# An antibody against a helix-turn-helix protein from Chloroflexota

The binder in this study covered a mostly helical surface on a helix-turn-helix (HTH) domain-containing protein from a Chloroflexota bacterium. An arginine-rich helix ran through the site, with a cluster of glutamates to one side and a few hydrophobic side chains in between.

The target sequence: MARLPQGEKERRKGRMARLLNRCRLGLTEVEIAEEMDVHRRTANNYLRELDEEGKAHRHGRKWFPG

The starting antibody Fv: VH: QVQLVQSGAEVKKPGASVKVSCKASGYTFTGYFMNWVRQAPGQGLEWMGNILVSLGIPNYNEKFKNRVTMTRDTSTSTVYMELSSLRSEDTAVYYCAREDLVPIDYWGQGTLVTVSS VL: DIVMTQSPDSLAVSLGERATINCKSSQSIYDSYGKENFLTWYQQKPGQPPKLLIYWNSIRASGVPDRFSGSGSGTDFTLTISSLQAEDVAVYYCQNHYSYPLTFGGGTKVEIK

Modelled complex:
Amino acid sequence: MARLPQGEKERRKGRMARLLNRCRLGLTEVEIAEEMDVHRRTANNYLRELDEEGKAHRHGRKWFPG
Amino acid sequence: QVQLVQSGAEVKKPGASVKVSCKASGYTFTGYFMNWVRQAPGQGLEWMGNILVSLGIPNYNEKFKNRVTMTRDTSTSTVYMELSSLRSEDTAVYYCAREDLVPIDYWGQGTLVTVSS
Amino acid sequence: DIVMTQSPDSLAVSLGERATINCKSSQSIYDSYGKENFLTWYQQKPGQPPKLLIYWNSIRASGVPDRFSGSGSGTDFTLTISSLQAEDVAVYYCQNHYSYPLTFGGGTKVEIK
Repeated sequence: MARLPQGEKERRKGRMARLLNRCRLGLTEVEIAEEMDVHRRTANNYLRELDEEGKAHRHGRKWFPG
Repeated sequence: QVQLVQSGAEVKKPGASVKVSCKASGYTFTGYFMNWVRQAPGQGLEWMGNILVSLGIPNYNEKFKNRVTMTRDTSTSTVYMELSSLRSEDTAVYYCAREDLVPIDYWGQGTLVTVSS
Repeated sequence: DIVMTQSPDSLAVSLGERATINCKSSQSIYDSYGKENFLTWYQQKPGQPPKLLIYWNSIRASGVPDRFSGSGSGTDFTLTISSLQAEDVAVYYCQNHYSYPLTFGGGTKVEIK
């Protein structure tokens, strides 16, 4: 995985959190990865970090805003 | 440049349905939400809902959720809003408006829908 | 639903003078994650669709003159036009962009005195 420019990870995580807030019925990890234009592994890592921060949570196969 | 071109004005009777189209050009269609906002004559703005264009997932204002359907066709870069069971208070200009998760930044020209007996 | 209340409903200002429009939300629209107020301002001239003016309370949209500025936080917001020009005659709307349903203020009509 290539190194991101400084601050790009935090920008992507912020955008991902905003996406979840706009899709309150939930999105799957694959849907999030596609919408964010990132690899599925990257989406999973960001979602787990957002979960730890209380900004996302998972129920079944779907992710929801925190 | 970014353009949102809407279908023409409609005159409808109470109880009918209307389907307004909004054709997008000048940007990557699937990268945005499309909002629908209406404005009754001499009145303010009212948000009806939006659709996440890439996935076709709508979010409706609860006020309209039993009467409104929002869809898109990625092959023609067009979004649609259909409002059923029309009443006179639905007379308004209906706008489509693009959103990139921050502001609604570009608006269509509006479509006047007149509901009269 | 978050109710957005604008004041005044209309105001008349001499050319070159300051115009001030207030907007109050029924609950906070400050997002602690992004540390931003999700308050948007639009300008609408007769016969035209609304035009984006300011978002996140203080960021001017592309092409918007610097005489337009937004201020405030939480529930109390202000749009200021520092030196009113003839082309600024319009109705101005604030909008909650924090949570669904997205809601607008009732509008403020700005006229030349």

All structures and binding effects here were computed, and it would take experiments to confirm them. Antibody residues are marked HC (heavy chain) or LC (light chain), and unmarked residues belong to the target. Numbering runs sequentially along each chain rather than following an antibody scheme. Each variant was built from, and compared with, the best design so far, called the reference.

## Around the target's R22

The first variant combined HC F33I with LC Y100D. HC F33 had rested against L19, R22 and C23, while LC Y100 lay against R22 and hydrogen-bonded to its backbone. The calculation strongly favored the pair, which became the reference. LC D100 formed a salt bridge with R22 and touched R24, and HC I33 kept only the R22 contact. Nearby, HC L52 reached C23 and HC L101 gained a backbone hydrogen bond to R18. The new charge pair or the smaller side chain could have helped, but their effects could not be separated.

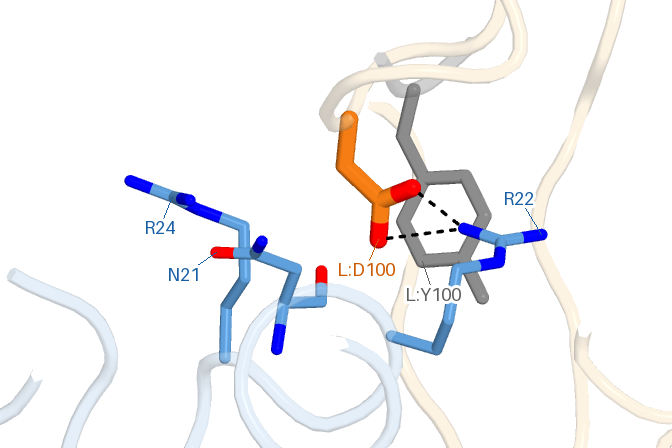
LC Y100D beside the target's N21, R22 and R24, with the old side chain in gray, the new one in orange and target residues in blue. Only one of the repeated predictions is pictured each time, with dashes for its possible hydrogen bonds; the description keeps to bonds found in a majority of the models.

Next, LC D100Y exchanged that salt-bridging aspartate for the original tyrosine, and LC P101L replaced a proline with no steady target contact. This variant ranked higher, and both swaps were carried forward. The tyrosine lay against R22 and R24 and made a backbone hydrogen bond to R22, so the salt bridge was evidently dispensable. LC L101 made no steady contact either, though removing proline may have let the loop settle differently.

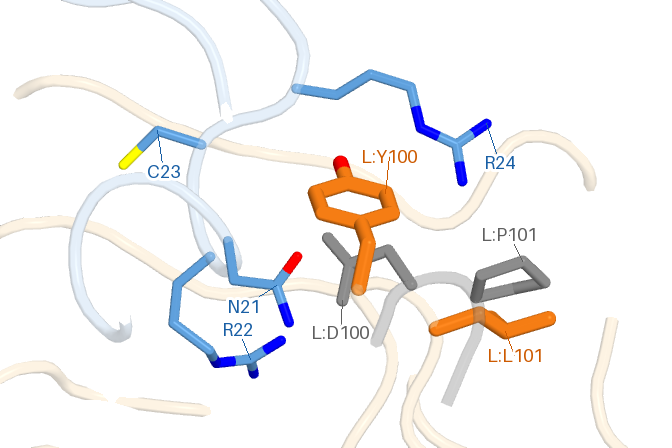
LC D100Y and LC P101L near the target's N21, R22, C23 and R24.

## The light chain's reach toward K55

LC Y33 spread across K13, G14, L50 and K55, and LC L102 leaned on R22. Swapping them together, as LC Y33D and LC L102Y, gave a much poorer predicted binder. The aspartate formed a salt bridge with K55 but gave up the ring's other contacts, and LC S32 lost its hydrogen bond to K55. LC Y102 gained a hydrogen bond to R22. New polar bonds were not enough, perhaps because the larger ring fitted awkwardly beside the arginine.

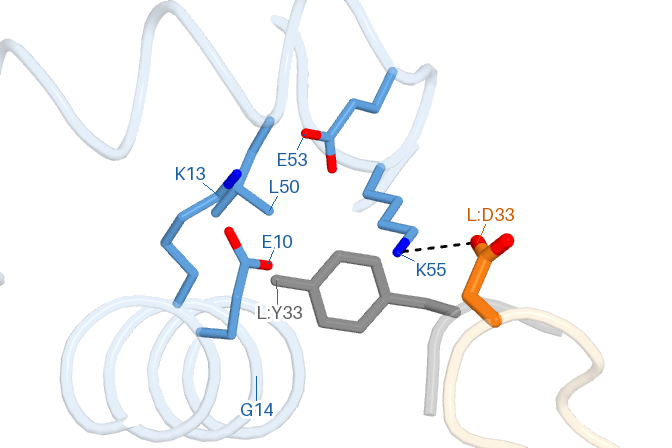
LC Y33D with the target's E10, K13, G14, L50, E53 and K55.

Another variant joined LC Y33H and LC Y100D, at the tyrosines facing K55 and R22, to HC V53P and HC L101A. HC V53 had no steady contact, whereas HC L101 touched R15 and L19 and bonded to R18 through the backbone. The combination was predicted to be severely damaging. No reliable binding pose emerged, so there were no new contacts to interpret. Trimming the leucine was one plausible cause among several.

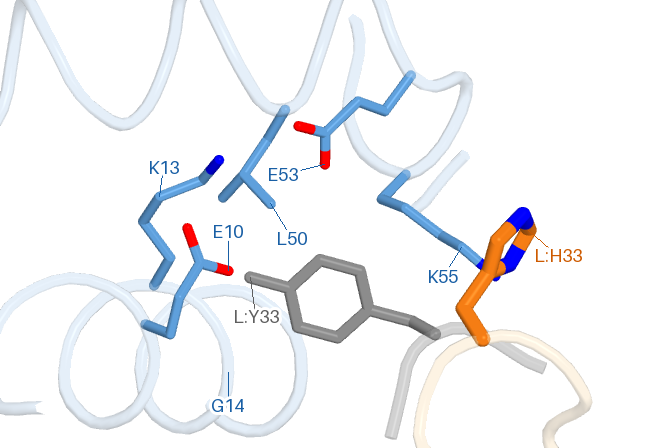
LC Y33H laid onto the reference pose, near the target's E10, K13, G14, L50, E53 and K55.

The same tyrosine swaps, LC Y33H and LC Y100D, were then tried with HC E99M and LC E36K. HC E99 had formed a salt bridge with R22, and LC E36 had no steady partner. The calculation strongly disfavored this set and again could not place the antibody with confidence. Removing acids and adding a lysine may have suited the basic surface poorly, although the shared tyrosine swaps could also have been responsible.

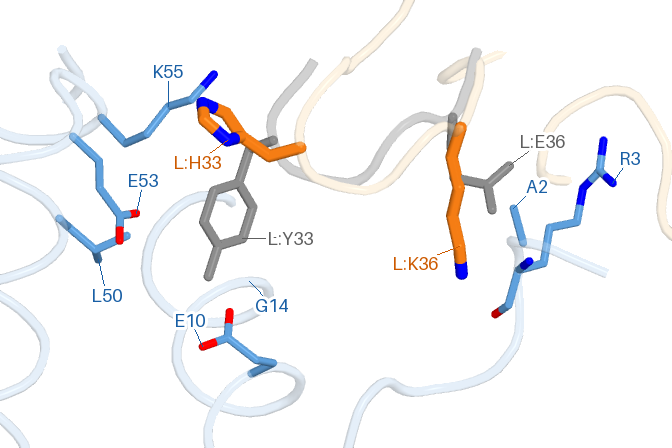
LC Y33H and LC E36K laid onto the reference pose, with the target's A2, R3, E10, G14, L50, E53 and K55.

LC Y33W enlarged the ring lying across K13, G14, L50 and K55, while HC L101M changed the leucine against R15, R18 and L19. This pair was expected to hurt. Tryptophan kept only G14 and K55, and methionine only L19. The flexible methionine may have fitted the helix less snugly than branched leucine, though neither swap was tested alone.

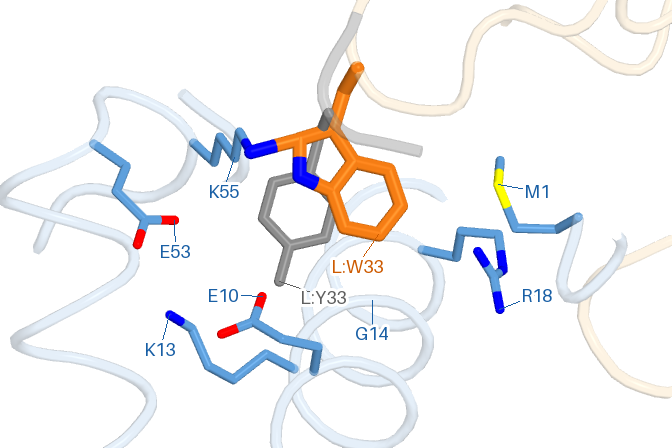
LC Y33W among the target's M1, E10, K13, G14, R18, E53 and K55.

## The heavy chain's contacts and the central arginines

HC L52 nestled among L19, C23, L27 and E35, and LC I59 had no steady target contact. With HC L52N and LC I59F, the design ranked far lower and had no dependable pose. Asparagine is close to leucine in size but polar, so a mismatch with this largely hydrophobic patch seemed the likelier explanation.

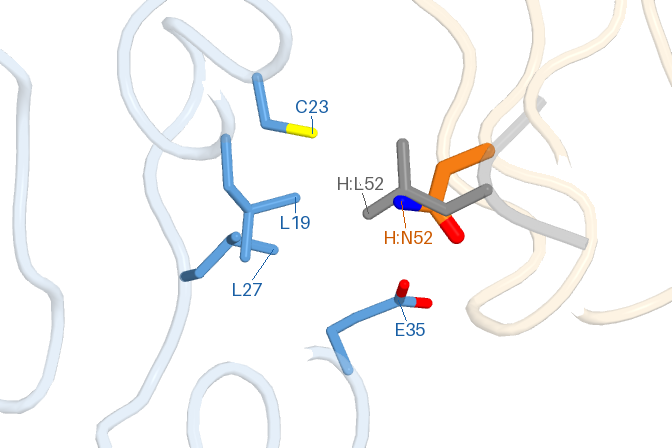
HC L52N facing the target's L19, C23, L27 and E35.

HC S54K, HC V102Q, LC D31Q and LC Y100Q came as a set. HC S54 had grazed E34 and E35, HC V102 had grazed R18, LC D31 had no steady contact, and LC Y100 lay against R22 and R24. The set was predicted to be tolerated, with no clear gain, and the reference stayed. HC K54 hydrogen-bonded to the backbone of E34, while HC Q102 and LC Q31 had no steady partners. LC Q100 touched N21 and R24 and retained the backbone bond to R22, suggesting that a ring was not essential there.

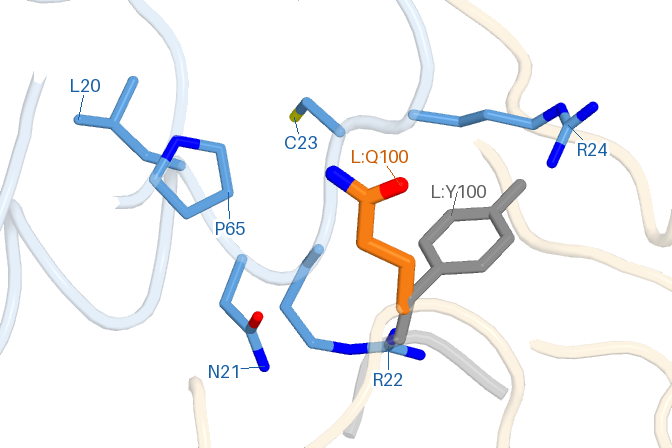
LC Y100Q with the target's L20, N21, R22, C23, R24 and P65.

LC Y98F altered a tyrosine that only brushed N21, and LC L102K replaced the leucine against R22. The result was a far poorer predicted binder. LC F98 remained peripheral, but LC K102 put a positive charge close to R22, and LC Y100 lost its backbone bond to that arginine. Charge repulsion was the most natural reading.

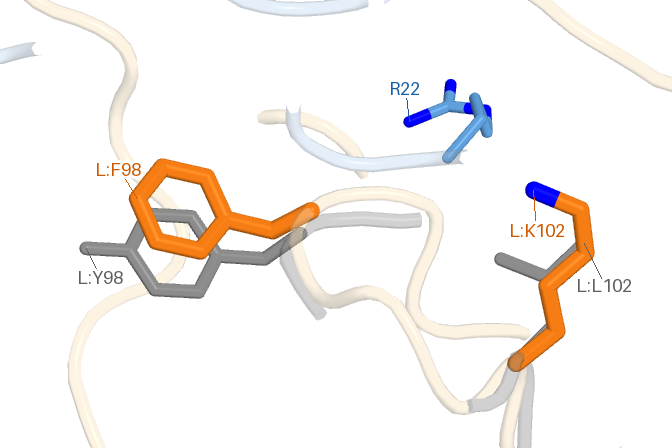
LC L102K and LC Y98F near the target's R22.

HC L101W put a large ring in place of the leucine against R15, R18 and L19, accompanied by LC S99T at a serine that skimmed R22. These swaps were expected to hurt badly. Tryptophan touched R15 and L19 and reached M36, while the threonine stayed marginal. However, the backbone bonds from HC L101 to R18 and from HC D100 to R15 disappeared. The extra bulk probably pushed the loop out of position on the helix.

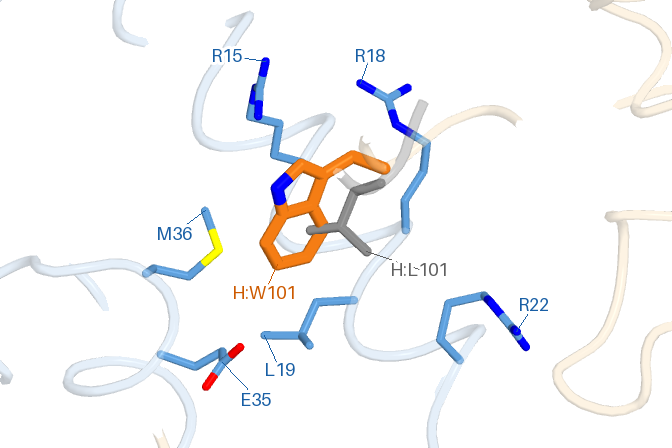
HC L101W among the target's R15, R18, L19, R22, E35 and M36.

The following variant carried HC S54N, HC V102D, LC F38D and LC Y98K. LC F38 had rested on R18, while the others made glancing contacts: HC S54 with E34 and E35, HC V102 with R18, and LC Y98 with N21. It was predicted to be advantageous and became the reference. LC D38 formed a salt bridge with R18, LC W56 settled against the same arginine, and HC L101 regained contact with R22. The other swapped residues stayed at the margins, making the salt bridge the likeliest contributor, though it was not isolated.

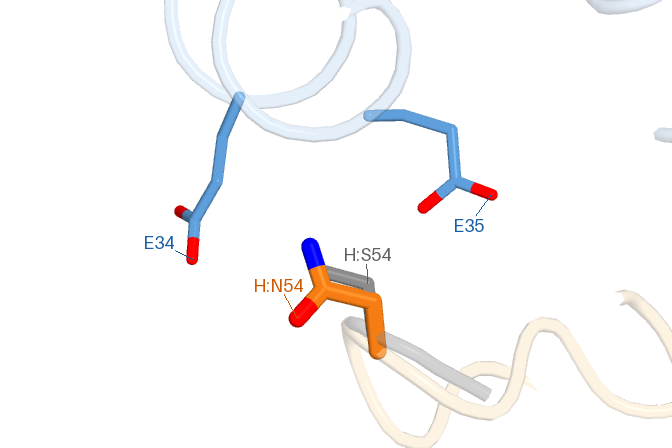
HC S54N beside the target's E34 and E35.

## The light-chain loops

In this reference, LC Y33 also hydrogen-bonded to E53, in addition to covering K13, G14, L50 and K55. LC Y33A removed its ring, and LC Y100F removed the hydroxyl from the tyrosine against R22 and R24. The variant ranked about level and was not kept. Alanine scarcely reached G14, while phenylalanine still lay against R22 and R24, and HC N50 gained a hydrogen bond to R22's backbone. Despite its broad footprint, LC Y33 apparently contributed little in this setting.

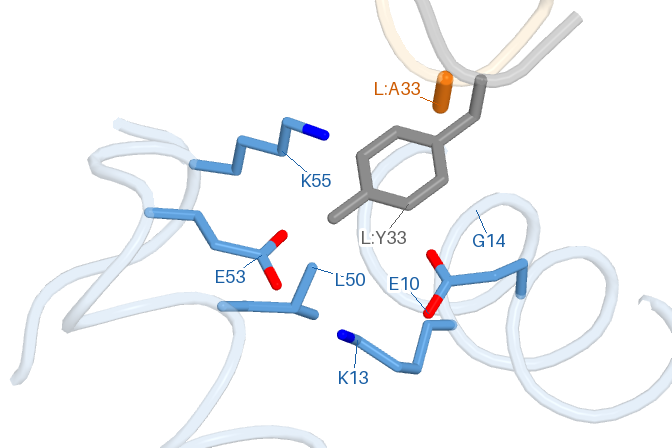
LC Y33A with the target's E10, K13, G14, L50, E53 and K55.

HC I33V shortened a residue that now only grazed R22 and E35, and LC L102F enlarged the leucine against R22. The calculation disfavored them. Valine had no steady contact, and phenylalanine still touched R22. R18 lost LC D38 and LC W56 and paired with LC D31 instead. As with tyrosine earlier, a ring at LC 102 may have disturbed the fit, though the valine could have shared the blame.

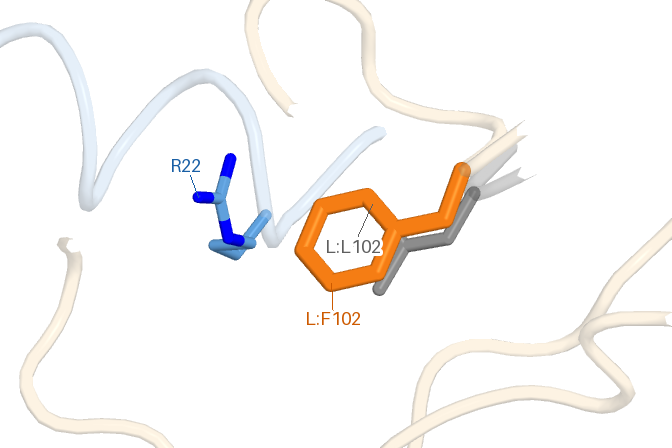
LC L102F against the target's R22.

LC S32F and LC Y33V changed the serine bonded to K55 and the broadly contacting tyrosine beside it. The predicted effect was roughly neutral, leaving the reference in place. Phenylalanine found no steady partner, and valine touched just G14 and K55. This edge of the interface again appeared forgiving.

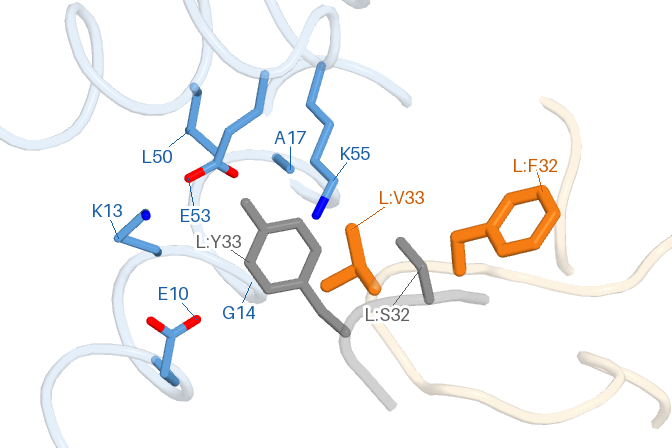
LC Y33V and LC S32F near the target's E10, K13, G14, A17, L50, E53 and K55.

LC Y33D returned, now paired with LC Y100F, at the tyrosines facing K55 and R22. The pair was predicted to be tolerated, without displacing the reference. Aspartate touched G14 and formed a salt bridge with K55, while phenylalanine preserved the R22 and R24 contacts and the backbone bond. This pointed toward LC L102Y as the trouble in the earlier LC Y33D variant, although the reference had changed in between.

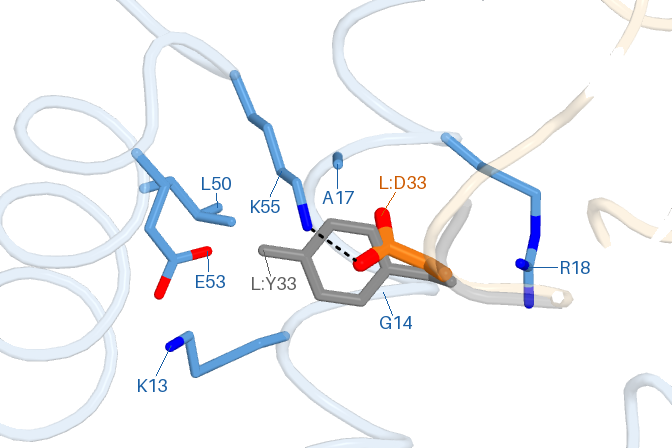
LC Y33D with the target's K13, G14, A17, R18, L50, E53 and K55.

## Charges at R18 and the acidic flank

HC N54S and LC D38F restored the starting residues at a position skimming E34 and E35 and at the salt bridge with R18. This design ranked lower. Serine was as peripheral as asparagine, and phenylalanine rested on R18 without pairing its charge. HC L101 and LC L102 also lost contact with R22. The result supported the inference that LC D38 was useful.

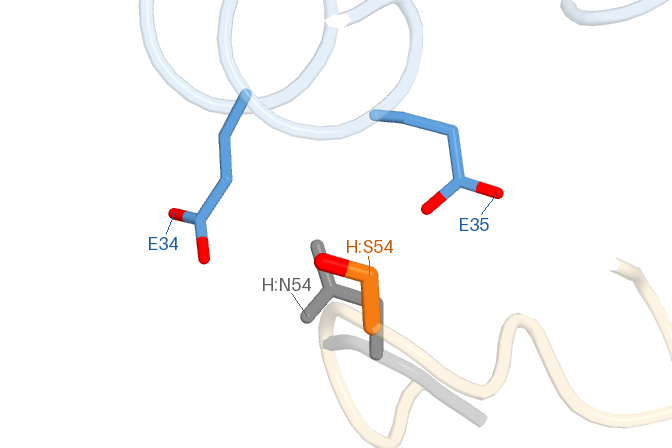
HC N54S beside the target's E34 and E35.

HC L55E replaced a leucine lying against E31 and E34, while HC D100N neutralized an aspartate with a backbone hydrogen bond to R15. Together they made a poorer predicted binder. Asparagine kept that bond, but the glutamate sat close to E31, E34 and E35, and HC N59 lost its hydrogen bond to R22's backbone. Repulsion among the acids was the likely cause, perhaps compounded by losing a negative charge near R15.

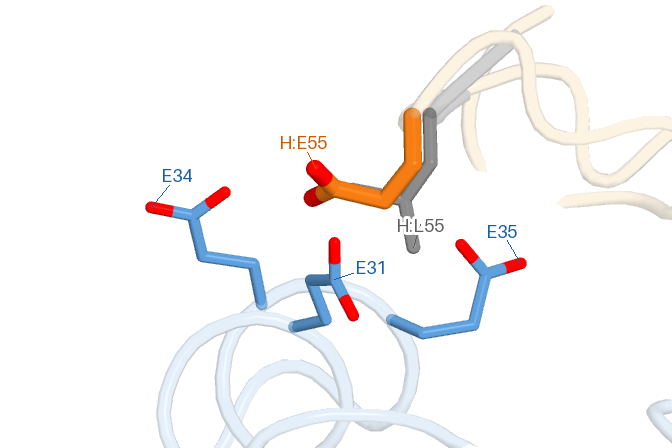
HC L55E facing the target's E31, E34 and E35.

## The interface as a whole

The best design carried HC F33I, HC S54N, HC V102D, LC F38D, LC Y98K and LC P101L. It ranked far higher than the starting antibody, and its interface was predicted with confidence.

Its sequence: VH: QVQLVQSGAEVKKPGASVKVSCKASGYTFTGYIMNWVRQAPGQGLEWMGNILVNLGIPNYNEKFKNRVTMTRDTSTSTVYMELSSLRSEDTAVYYCAREDLDPIDYWGQGTLVTVSS VL: DIVMTQSPDSLAVSLGERATINCKSSQSIYDSYGKENDLTWYQQKPGQPPKLLIYWNSIRASGVPDRFSGSGSGTDFTLTISSLQAEDVAVYYCQNHKSYLLTFGGGTKVEIK

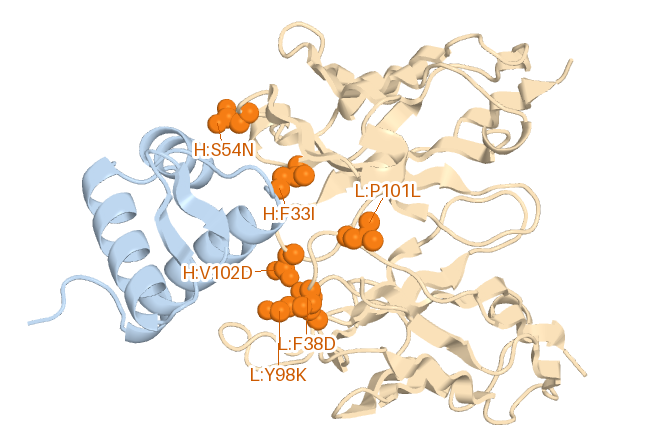
The final complex, with the target in pale blue, the antibody in pale orange and side chains that differ from the start as orange spheres.

The predictions favored a binder centered on the target's R15, R18, L19 and R22, with the caveat that swaps were always tested in groups. Leucine was the preferred fit at HC 101 against the helix, at LC 102 beside R22, and at HC 52 in the L19, C23 and L27 patch. R18 appeared to want an acidic partner, supplied by LC D38. Backbone hydrogen bonds from HC D100, HC L101, HC N59, LC S99 and LC Y100 helped seat the loops in the model. LC 100 accepted tyrosine, phenylalanine or glutamine, and LC 33 could take small or acidic residues despite the tyrosine's extensive contacts.

The calculations argued against resizing HC L101, putting a ring or a positive charge at LC 102, making HC 52 polar, or replacing HC L55 with an acid beside the target's E31, E34 and E35.